Recognition of ribosomal protein bS6 by a nanobody

The site on bS6, a protein of the bacterial small ribosomal subunit, poses a problem of mixed chemistry. Its strands expose aliphatic and aromatic side chains among acidic and basic ones, and a long, highly charged tail lies alongside. A partner that covers such a surface displaces water from oily and charged groups alike.

The target sequence is: MPLYEHVMIARQDLSNTQAEGLIEHFGTVLSDNGGKLVDHEYWGVKTMAYKINKNRKGHYAFLRSDAPAPAVHEMERLMRLHDDVMRVLTIKVDEHAELPSVQMQKREERGDRRERR

The starting nanobody is: QVQLQESGGGLVQAGGSLRLSCAASGGFSIRFIMAWFRQAPGKAREFAAGINLIDGDTDYEDSVKGRFTISRDNAKNTMYLQMNSLKPEDTAVYYCAAIDGLNVPIGSPESEFDYWGKGTQVTVSS

Co-folded model of the target and the binder:
Amino acid sequence: MPLYEHVMIARQDLSNTQAEGLIEHFGTVLSDNGGKLVDHEYWGVKTMAYKINKNRKGHYAFLRSDAPAPAVHEMERLMRLHDDVMRVLTIKVDEHAELPSVQMQKREERGDRRERR
Amino acid sequence: QVQLQESGGGLVQAGGSLRLSCAASGGFSIRFIMAWFRQAPGKAREFAAGINLIDGDTDYEDSVKGRFTISRDNAKNTMYLQMNSLKPEDTAVYYCAAIDGLNVPIGSPESEFDYWGKGTQVTVSS
């Protein structure tokens, strides 16, 4: 099946847990439509280049899918309708990018900082 | 392996326009920063324009601001550089480049970019 990468940006005022719950929700949408959420990364709250609905920041989530185009289209449709999702971007890829991404590597390094070691 | 392929270069009269394309394949990711660099004869390769593929944030070298516009088409995994009001000093080989990382400034030095195309010649005649 085709391979895709997605970025979902959720509104700033959600908790981290709520934003991560959106990833699980849309992973279920993919599986209900014959696709698969292969993997994901929650990148945390990041500053956007411009405001969306008066927000300068949003929760960024990176998703990798192995799915037929109709499943991706349905997930995207539901993402665009969701009150908490501000933006969704999808590209079709030849292969999935290596994980963990630079984003997650920097998060792990920050969590492993000098404070205890 | 990530591959970048430029097209759209050529000869144009001063004041004219060209649109460069950079098609990406092979391990390419939406999380990449993409940029155009250019190298005029006898000069170092320098940043011209860059784009964050996720949020569309852009950066431009001062001499091209207002004349060049960088954009992307995520459906085709292609980045564009629309070059208007071209001047003879815009004559250069234009390179498409990419780096993995949203935390990297769009206008990063050449040494930060890991993936490069072969370049396309743009020549602006008087």

Residues are numbered sequentially along each chain, not by an antibody scheme, and CDR1, CDR2 and CDR3 are the nanobody's binding loops. Every structure and every effect on binding described here comes from computation, not from experiment. Each variant is compared with the working design, the best one up to that point.

The pair F28M in CDR1 and I54L in CDR2 is likely a setback. In the starting binder, Phe28 grazes target Ile91 and Val93, while Ile54 rests on target Val7 and Leu89. The variant cannot be placed reliably on the target. Both replacements remain hydrophobic, so shape may matter, but neither can be blamed alone.

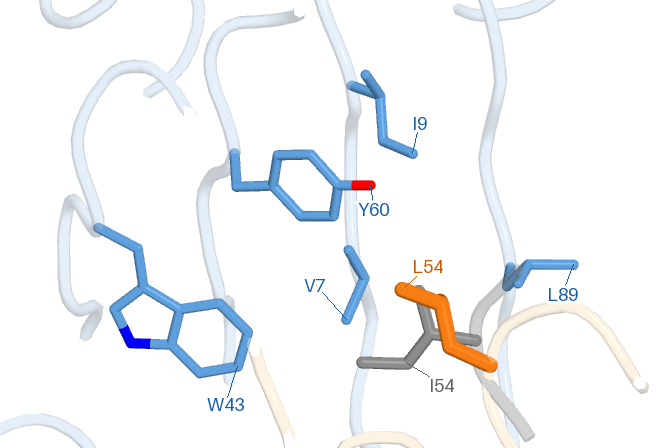
I54L near target Val7, Trp43, Tyr60 and Leu89, with the old side chain gray, the new one orange and target residues blue. Throughout, dashed lines are the polar contacts of just the one model drawn; the discussion ignores those that don't recur across predictions.

R31D in CDR1 is predicted to weaken binding. The binder's Arg31 lies against target Trp43 and Ser101, and with aspartate no dependable complex emerges. A short carboxylate is probably a poor substitute for a long cation beside an aromatic ring.

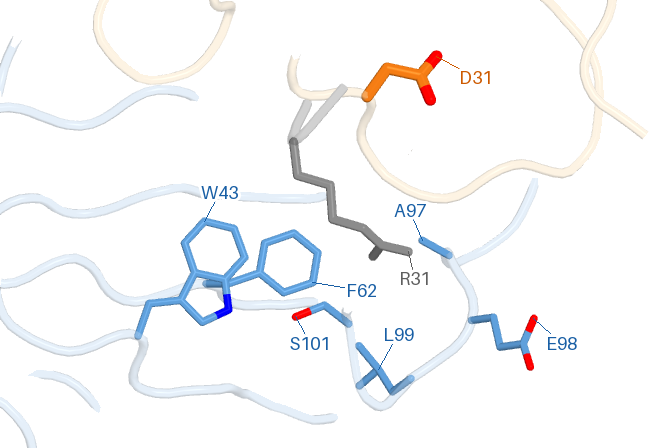
R31D laid onto the earlier design's pose, with target Trp43, Phe62, Glu98 and Ser101.

If G27R in CDR1 and L53R in CDR2 are engineered into this binder, the target is expected to find it a looser partner. The backbone of binder Gly27 hydrogen-bonds to target Glu95, and Leu53 brushes target Leu89. Where the arginines would sit is uncertain, though either might crowd the interface.

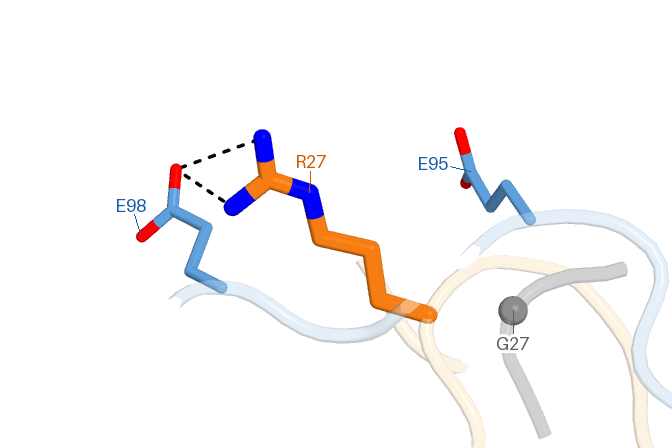
G27R with target Glu95 and Glu98.

The predicted affinity conferred by I30L in CDR1 roughly equals that of the working design. Both isomers make a backbone hydrogen bond to target Glu5 and touch its Val7, Leu89 and Ile91. Leucine trades packing against target Glu5 and Phe62 for His6, apparently an even exchange. The starting sequence remains the working design.

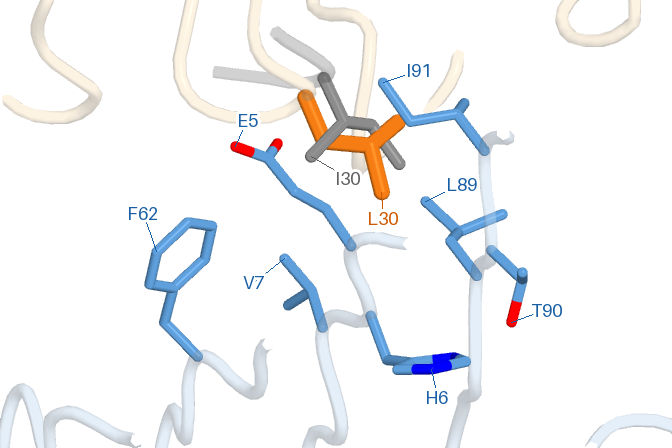
I30L among target Glu5, His6, Val7, Phe62, Leu89 and Ile91.

I99R in CDR3 is likely an improvement. Neither side chain holds a lasting contact with the target, so the contacts do not explain the gain. Arg99 enters the working design.

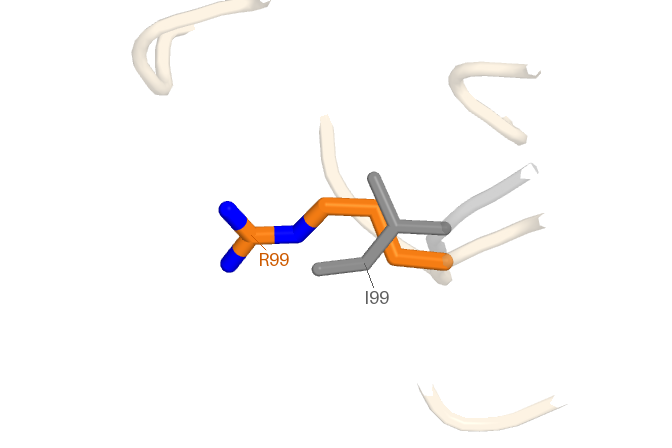
I99R, with no target residue close enough to be drawn.

Together, D100Y and G107R in CDR3 strengthen modelled binding. Binder Asp100 only skims target Val102, whereas Tyr100 lies on target Leu99 and Pro100 and hydrogen-bonds to that proline's backbone. Binder position 107 makes no steady contact before or after. The binder's Arg31 gains a salt bridge to target Glu5 and packing against Phe62, although it also nears the like charge of target Arg64. Tyrosine is the plausible contributor, but this variant does not isolate it. Both replacements are kept.

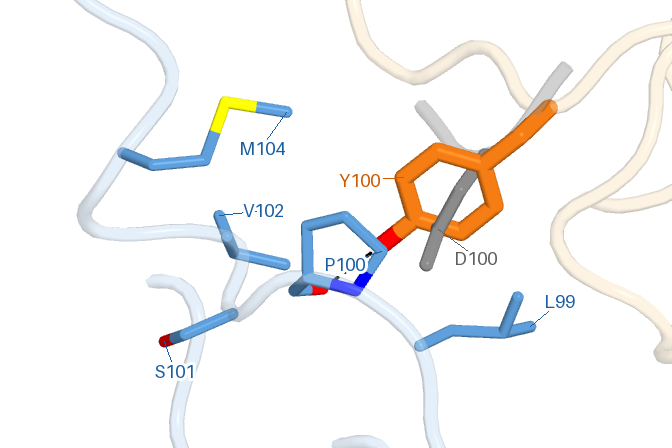
D100Y with target Leu99, Pro100, Ser101 and Val102.

With I30L introduced on this new background, the target is predicted to find the binder an essentially unchanged partner. Leucine gives up target Val7 and Phe62 for His6, while the salt bridge from binder Arg31 moves from target Glu5 to Glu41. The exchanges seem to cancel, and isoleucine stays.

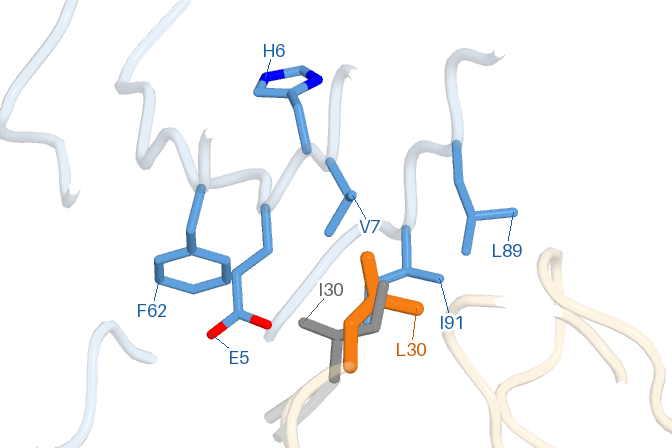
I30L with target Glu5, His6, Val7, Phe62, Leu89 and Ile91.

The computed affinity conferred by I30L together with E112R in CDR3 exceeds that of the working design. Leu30 makes the same contacts as in the previous variant, but the binder shifts on the target. Its Glu112 had no steady partner, whereas Arg112 forms salt bridges with Asp112 and Glu115 of the target's tail. Binder Arg99 also pairs with target Asp112, and Arg31 reaches target Glu41 and the Pro100 backbone. Since I30L alone made little difference, the charge reversal probably supplies the gain, perhaps in concert with leucine. Both are carried forward.

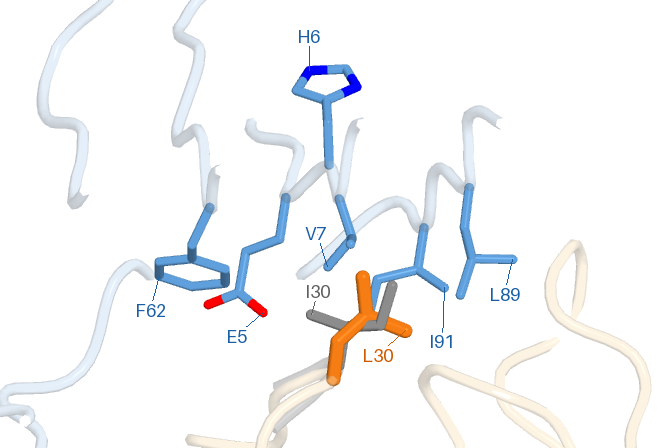
I30L beside target Glu5, His6, Val7, Phe62, Leu89 and Ile91.

L30K is likely a severe setback. Binder Leu30 sits against target Glu5, His6, Leu89 and Ile91, and the lysine variant finds no convincing placement. This largely nonpolar patch accepts either leucine or isoleucine, but presumably cannot repay the cost of stripping water from a charged amine, even with a glutamate nearby.

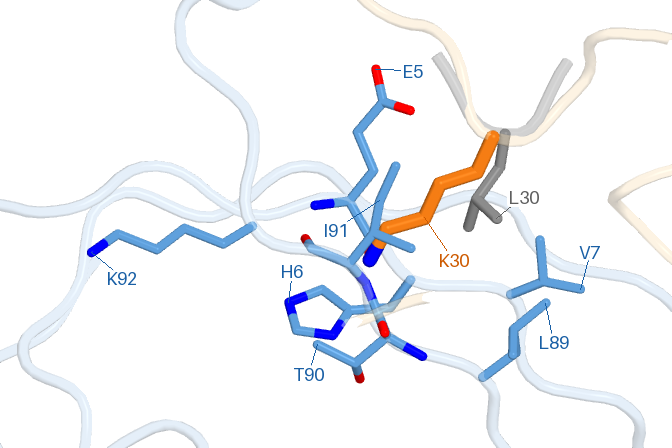
L30K laid onto the earlier design's pose, with target Glu5, His6, Leu89 and Ile91.

G27F combined with Y100Q is predicted to weaken binding greatly. Binder Gly27 lightly touches target Glu95 and Ala97, and Tyr100 covers target Leu99 and Pro100. The variant's binding geometry is unresolved. Added bulk in CDR1, the loss of the ring in CDR3, or both could be responsible.

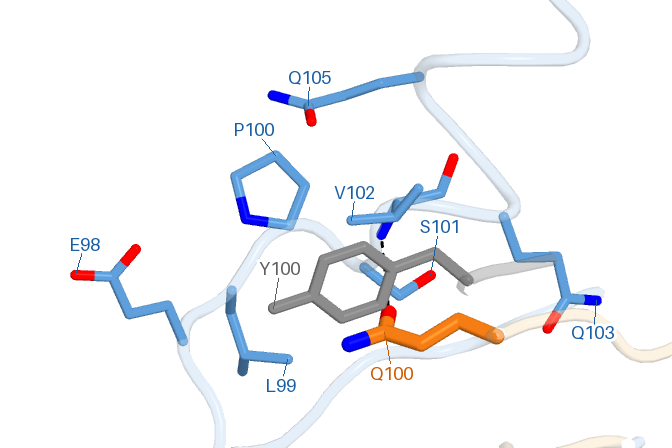
Y100Q with target Leu99, Pro100, Val102 and Gln105.

If G56E is built into CDR2, the target is expected to find the binder a tighter partner. Glycine makes no lasting contact, while glutamate lies along target Arg87 and forms a salt bridge with it. Supplying a countercharge for this strand residue is the likely benefit, and Glu56 joins the working design.

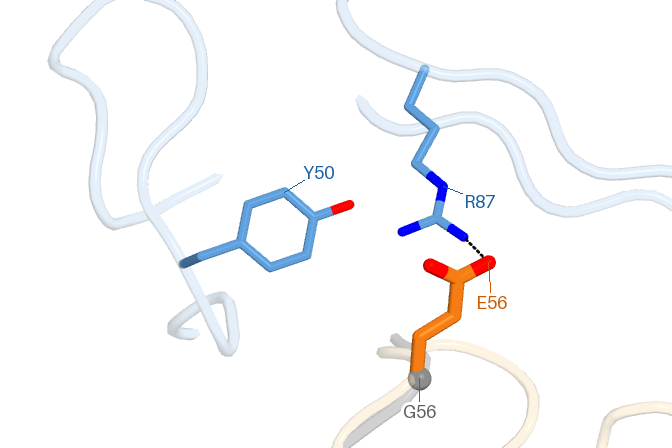
G56E with target Tyr50 and Arg87.

The predicted affinity conferred by Y100N trails that of the working design by a wide margin. Asparagine touches target Val102 and hydrogen-bonds to its Gln103, but forfeits the tyrosine's hold on target Leu99 and Pro100. Binder Arg31 also lets go of those two residues and of target Glu41. New hydrogen bonds elsewhere evidently fail to compensate.

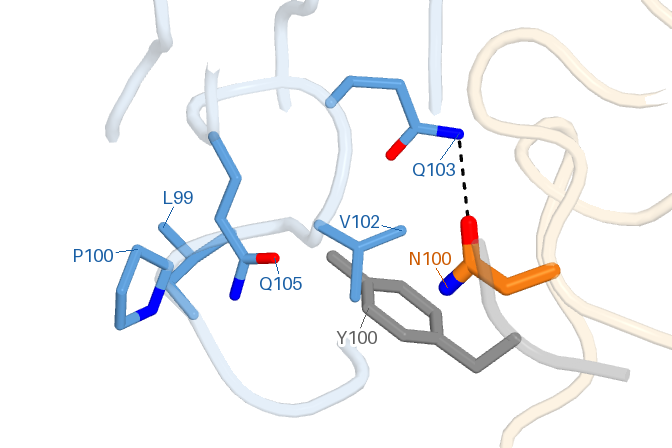
Y100N with target Leu99, Pro100, Val102 and Gln103.

Y100A is likely a major setback. Alanine still touches target Leu99, but the packing against target Pro100 disappears, as do the hydrogen bonds to its backbone from binder positions 100 and 31. With a small polar and a small nonpolar side chain both faring badly, the site appears to need tyrosine's broad ring, perhaps with its hydroxyl. Tyr100 stays.

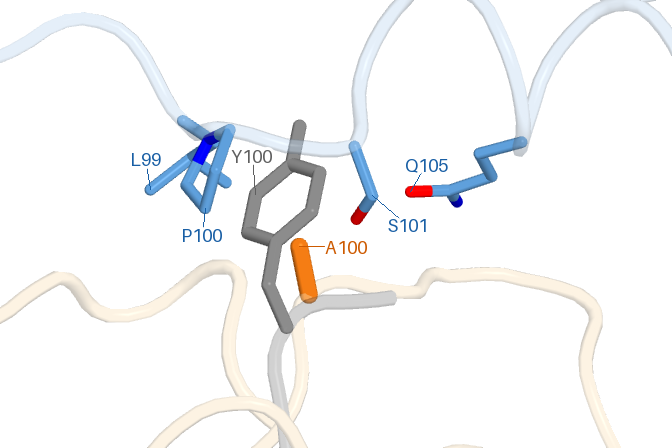
Y100A with target Leu99, Pro100, Ser101 and Gln105.

R31P in CDR1 with N103G in CDR3 sharply weakens modelled binding. Binder Arg31 pairs with target Glu41, lies against its Trp43, Phe62 and Leu99, and bonds to its Pro100 backbone, whereas proline merely grazes target Gln103. Glycine exchanges the asparagine's hydrogen bond to target Lys46 for a faint touch on Thr47, and the whole binder shifts. Losing the arginine looks the costlier change, although the two are not separated.

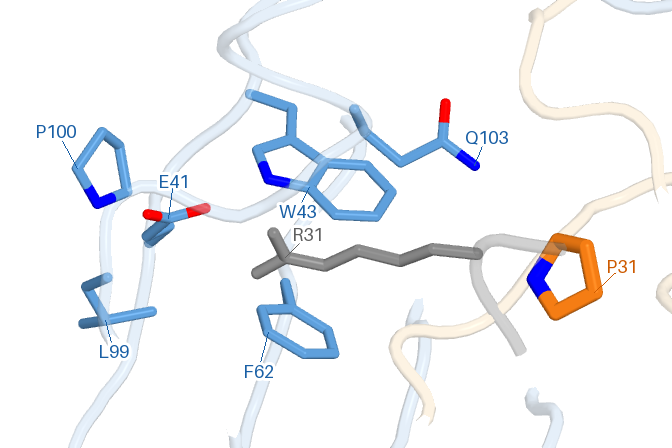
R31P with target Glu41, Trp43, Phe62, Leu99 and Pro100.

Given N103Y, the binder is expected to be much the same partner for the target. The hydrogen bond to target Lys46 gives way to packing against its Lys46, Val102, Gln105, Lys106 and Glu109, with a backbone hydrogen bond to the last. The wider contact brings no evident advantage, and the binder keeps Asn103.

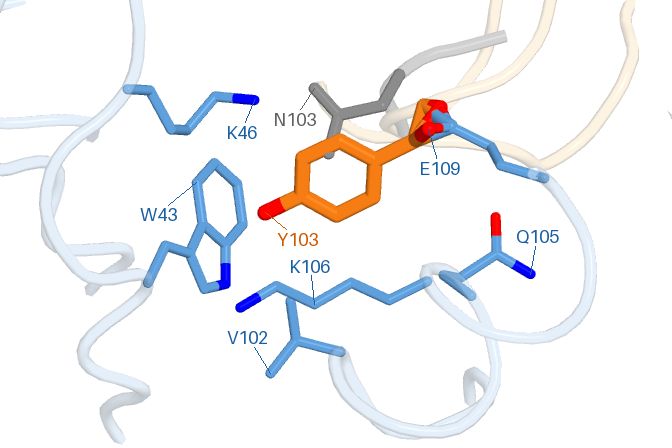
N103Y with target Lys46, Val102, Gln105, Lys106 and Glu109.

The computed affinity conferred by D55M in CDR2 surpasses that of the working design. Aspartate touches target Ala49 and hydrogen-bonds to Tyr60, while methionine rests against target Lys46 and Tyr60. The neighbouring binder Glu56 gains packing and a hydrogen bond with target Tyr50. A flexible, uncharged side chain probably suits the aromatic ring and the lysine's methylenes better than a carboxylate does. Met55 is retained.

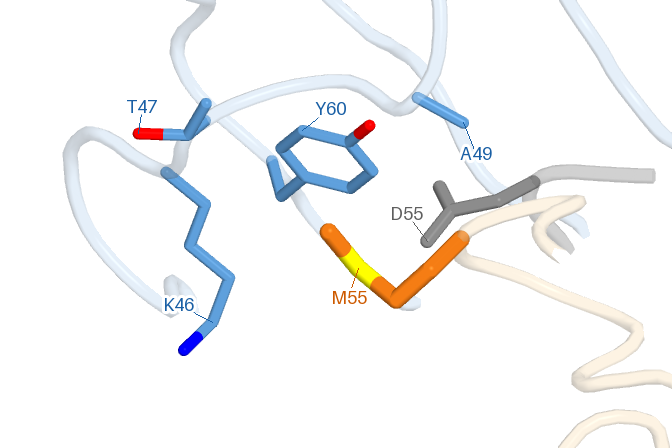
D55M with target Lys46, Thr47, Ala49 and Tyr60.

The pair S29V in CDR1 and R112I in CDR3 is likely a large setback. Binder Ser29 hydrogen-bonds to target Glu5. Valine does so only through its backbone and settles against target Trp43, Phe62 and Ala97. The binder shifts, its Leu30 losing target Glu5 and its Arg31 losing target Phe62. Binder Arg112, by now only brushing target Glu108, gives way to an isoleucine with no steady partner. The disturbance of CDR1 is the more plausible cause.

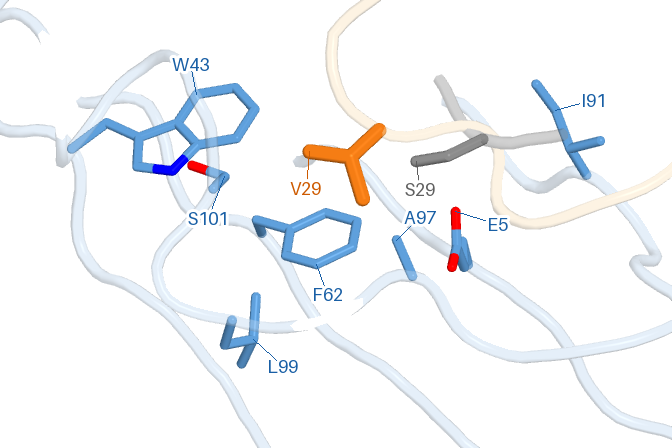
S29V with target Glu5, Trp43, Phe62 and Ala97.

R112E leaves predicted binding about unchanged. The faint contact with target Glu108 vanishes, as does packing of binder Glu56 on target Tyr50 and of binder Tyr100 on target Gln105. The earlier salt bridges of binder Arg112 are already absent from the working design, which may be why its charge now matters little. The arginine stays.

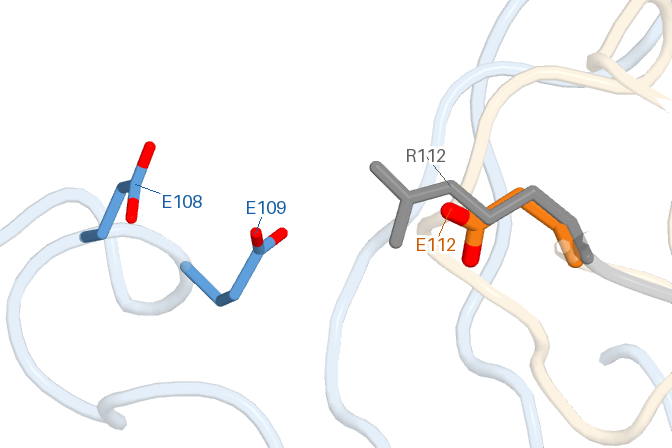
R112E with target Glu108 and Glu109.

The best design overall carries I30L, D55M, G56E, I99R, D100Y, G107R and E112R. It is predicted to bind far better than the starting nanobody, and its interface is modelled with confidence.

Its sequence is: QVQLQESGGGLVQAGGSLRLSCAASGGFSLRFIMAWFRQAPGKAREFAAGINLIMEDTDYEDSVKGRFTISRDNAKNTMYLQMNSLKPEDTAVYYCAARYGLNVPIRSPESRFDYWGKGTQVTVSS

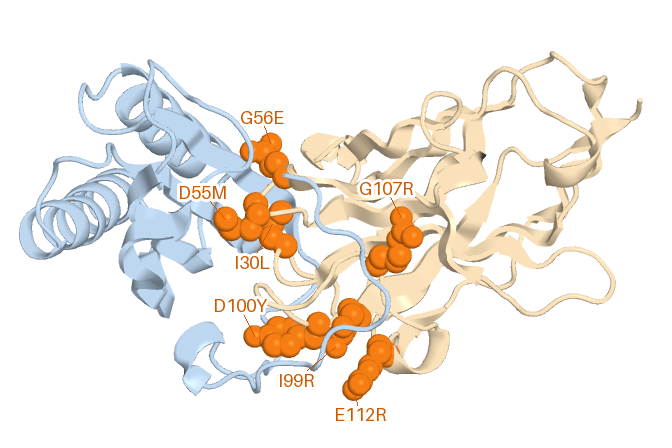
The whole final complex, with the target pale blue, the binder pale orange and the side chains that differ from the start as orange spheres.

The predictions favor a binder whose CDR1 is seated on the target's strands. This means a small hydrogen-bonding residue at position 29 for target Glu5, leucine or isoleucine at 30 against target Ile91, and arginine at 31 spanning target Glu41, Trp43 and Phe62. In CDR2 they favor keeping Ile54 against target Val7, with methionine at 55 on target Lys46 and Tyr60 and glutamate at 56 for target Arg87 and Tyr50. In CDR3 they favor tyrosine at 100 on target Leu99 and Pro100, and arginine at 99, which in the final model pairs with target Glu108. Binder positions 103 and 112 appear more tolerant.

The changes to avoid are lysine at binder position 30, aspartate at 31 and small side chains at 100. Bulky residues at 27, valine at 29 and proline at 31 are also suspect, although each was seen only alongside another replacement.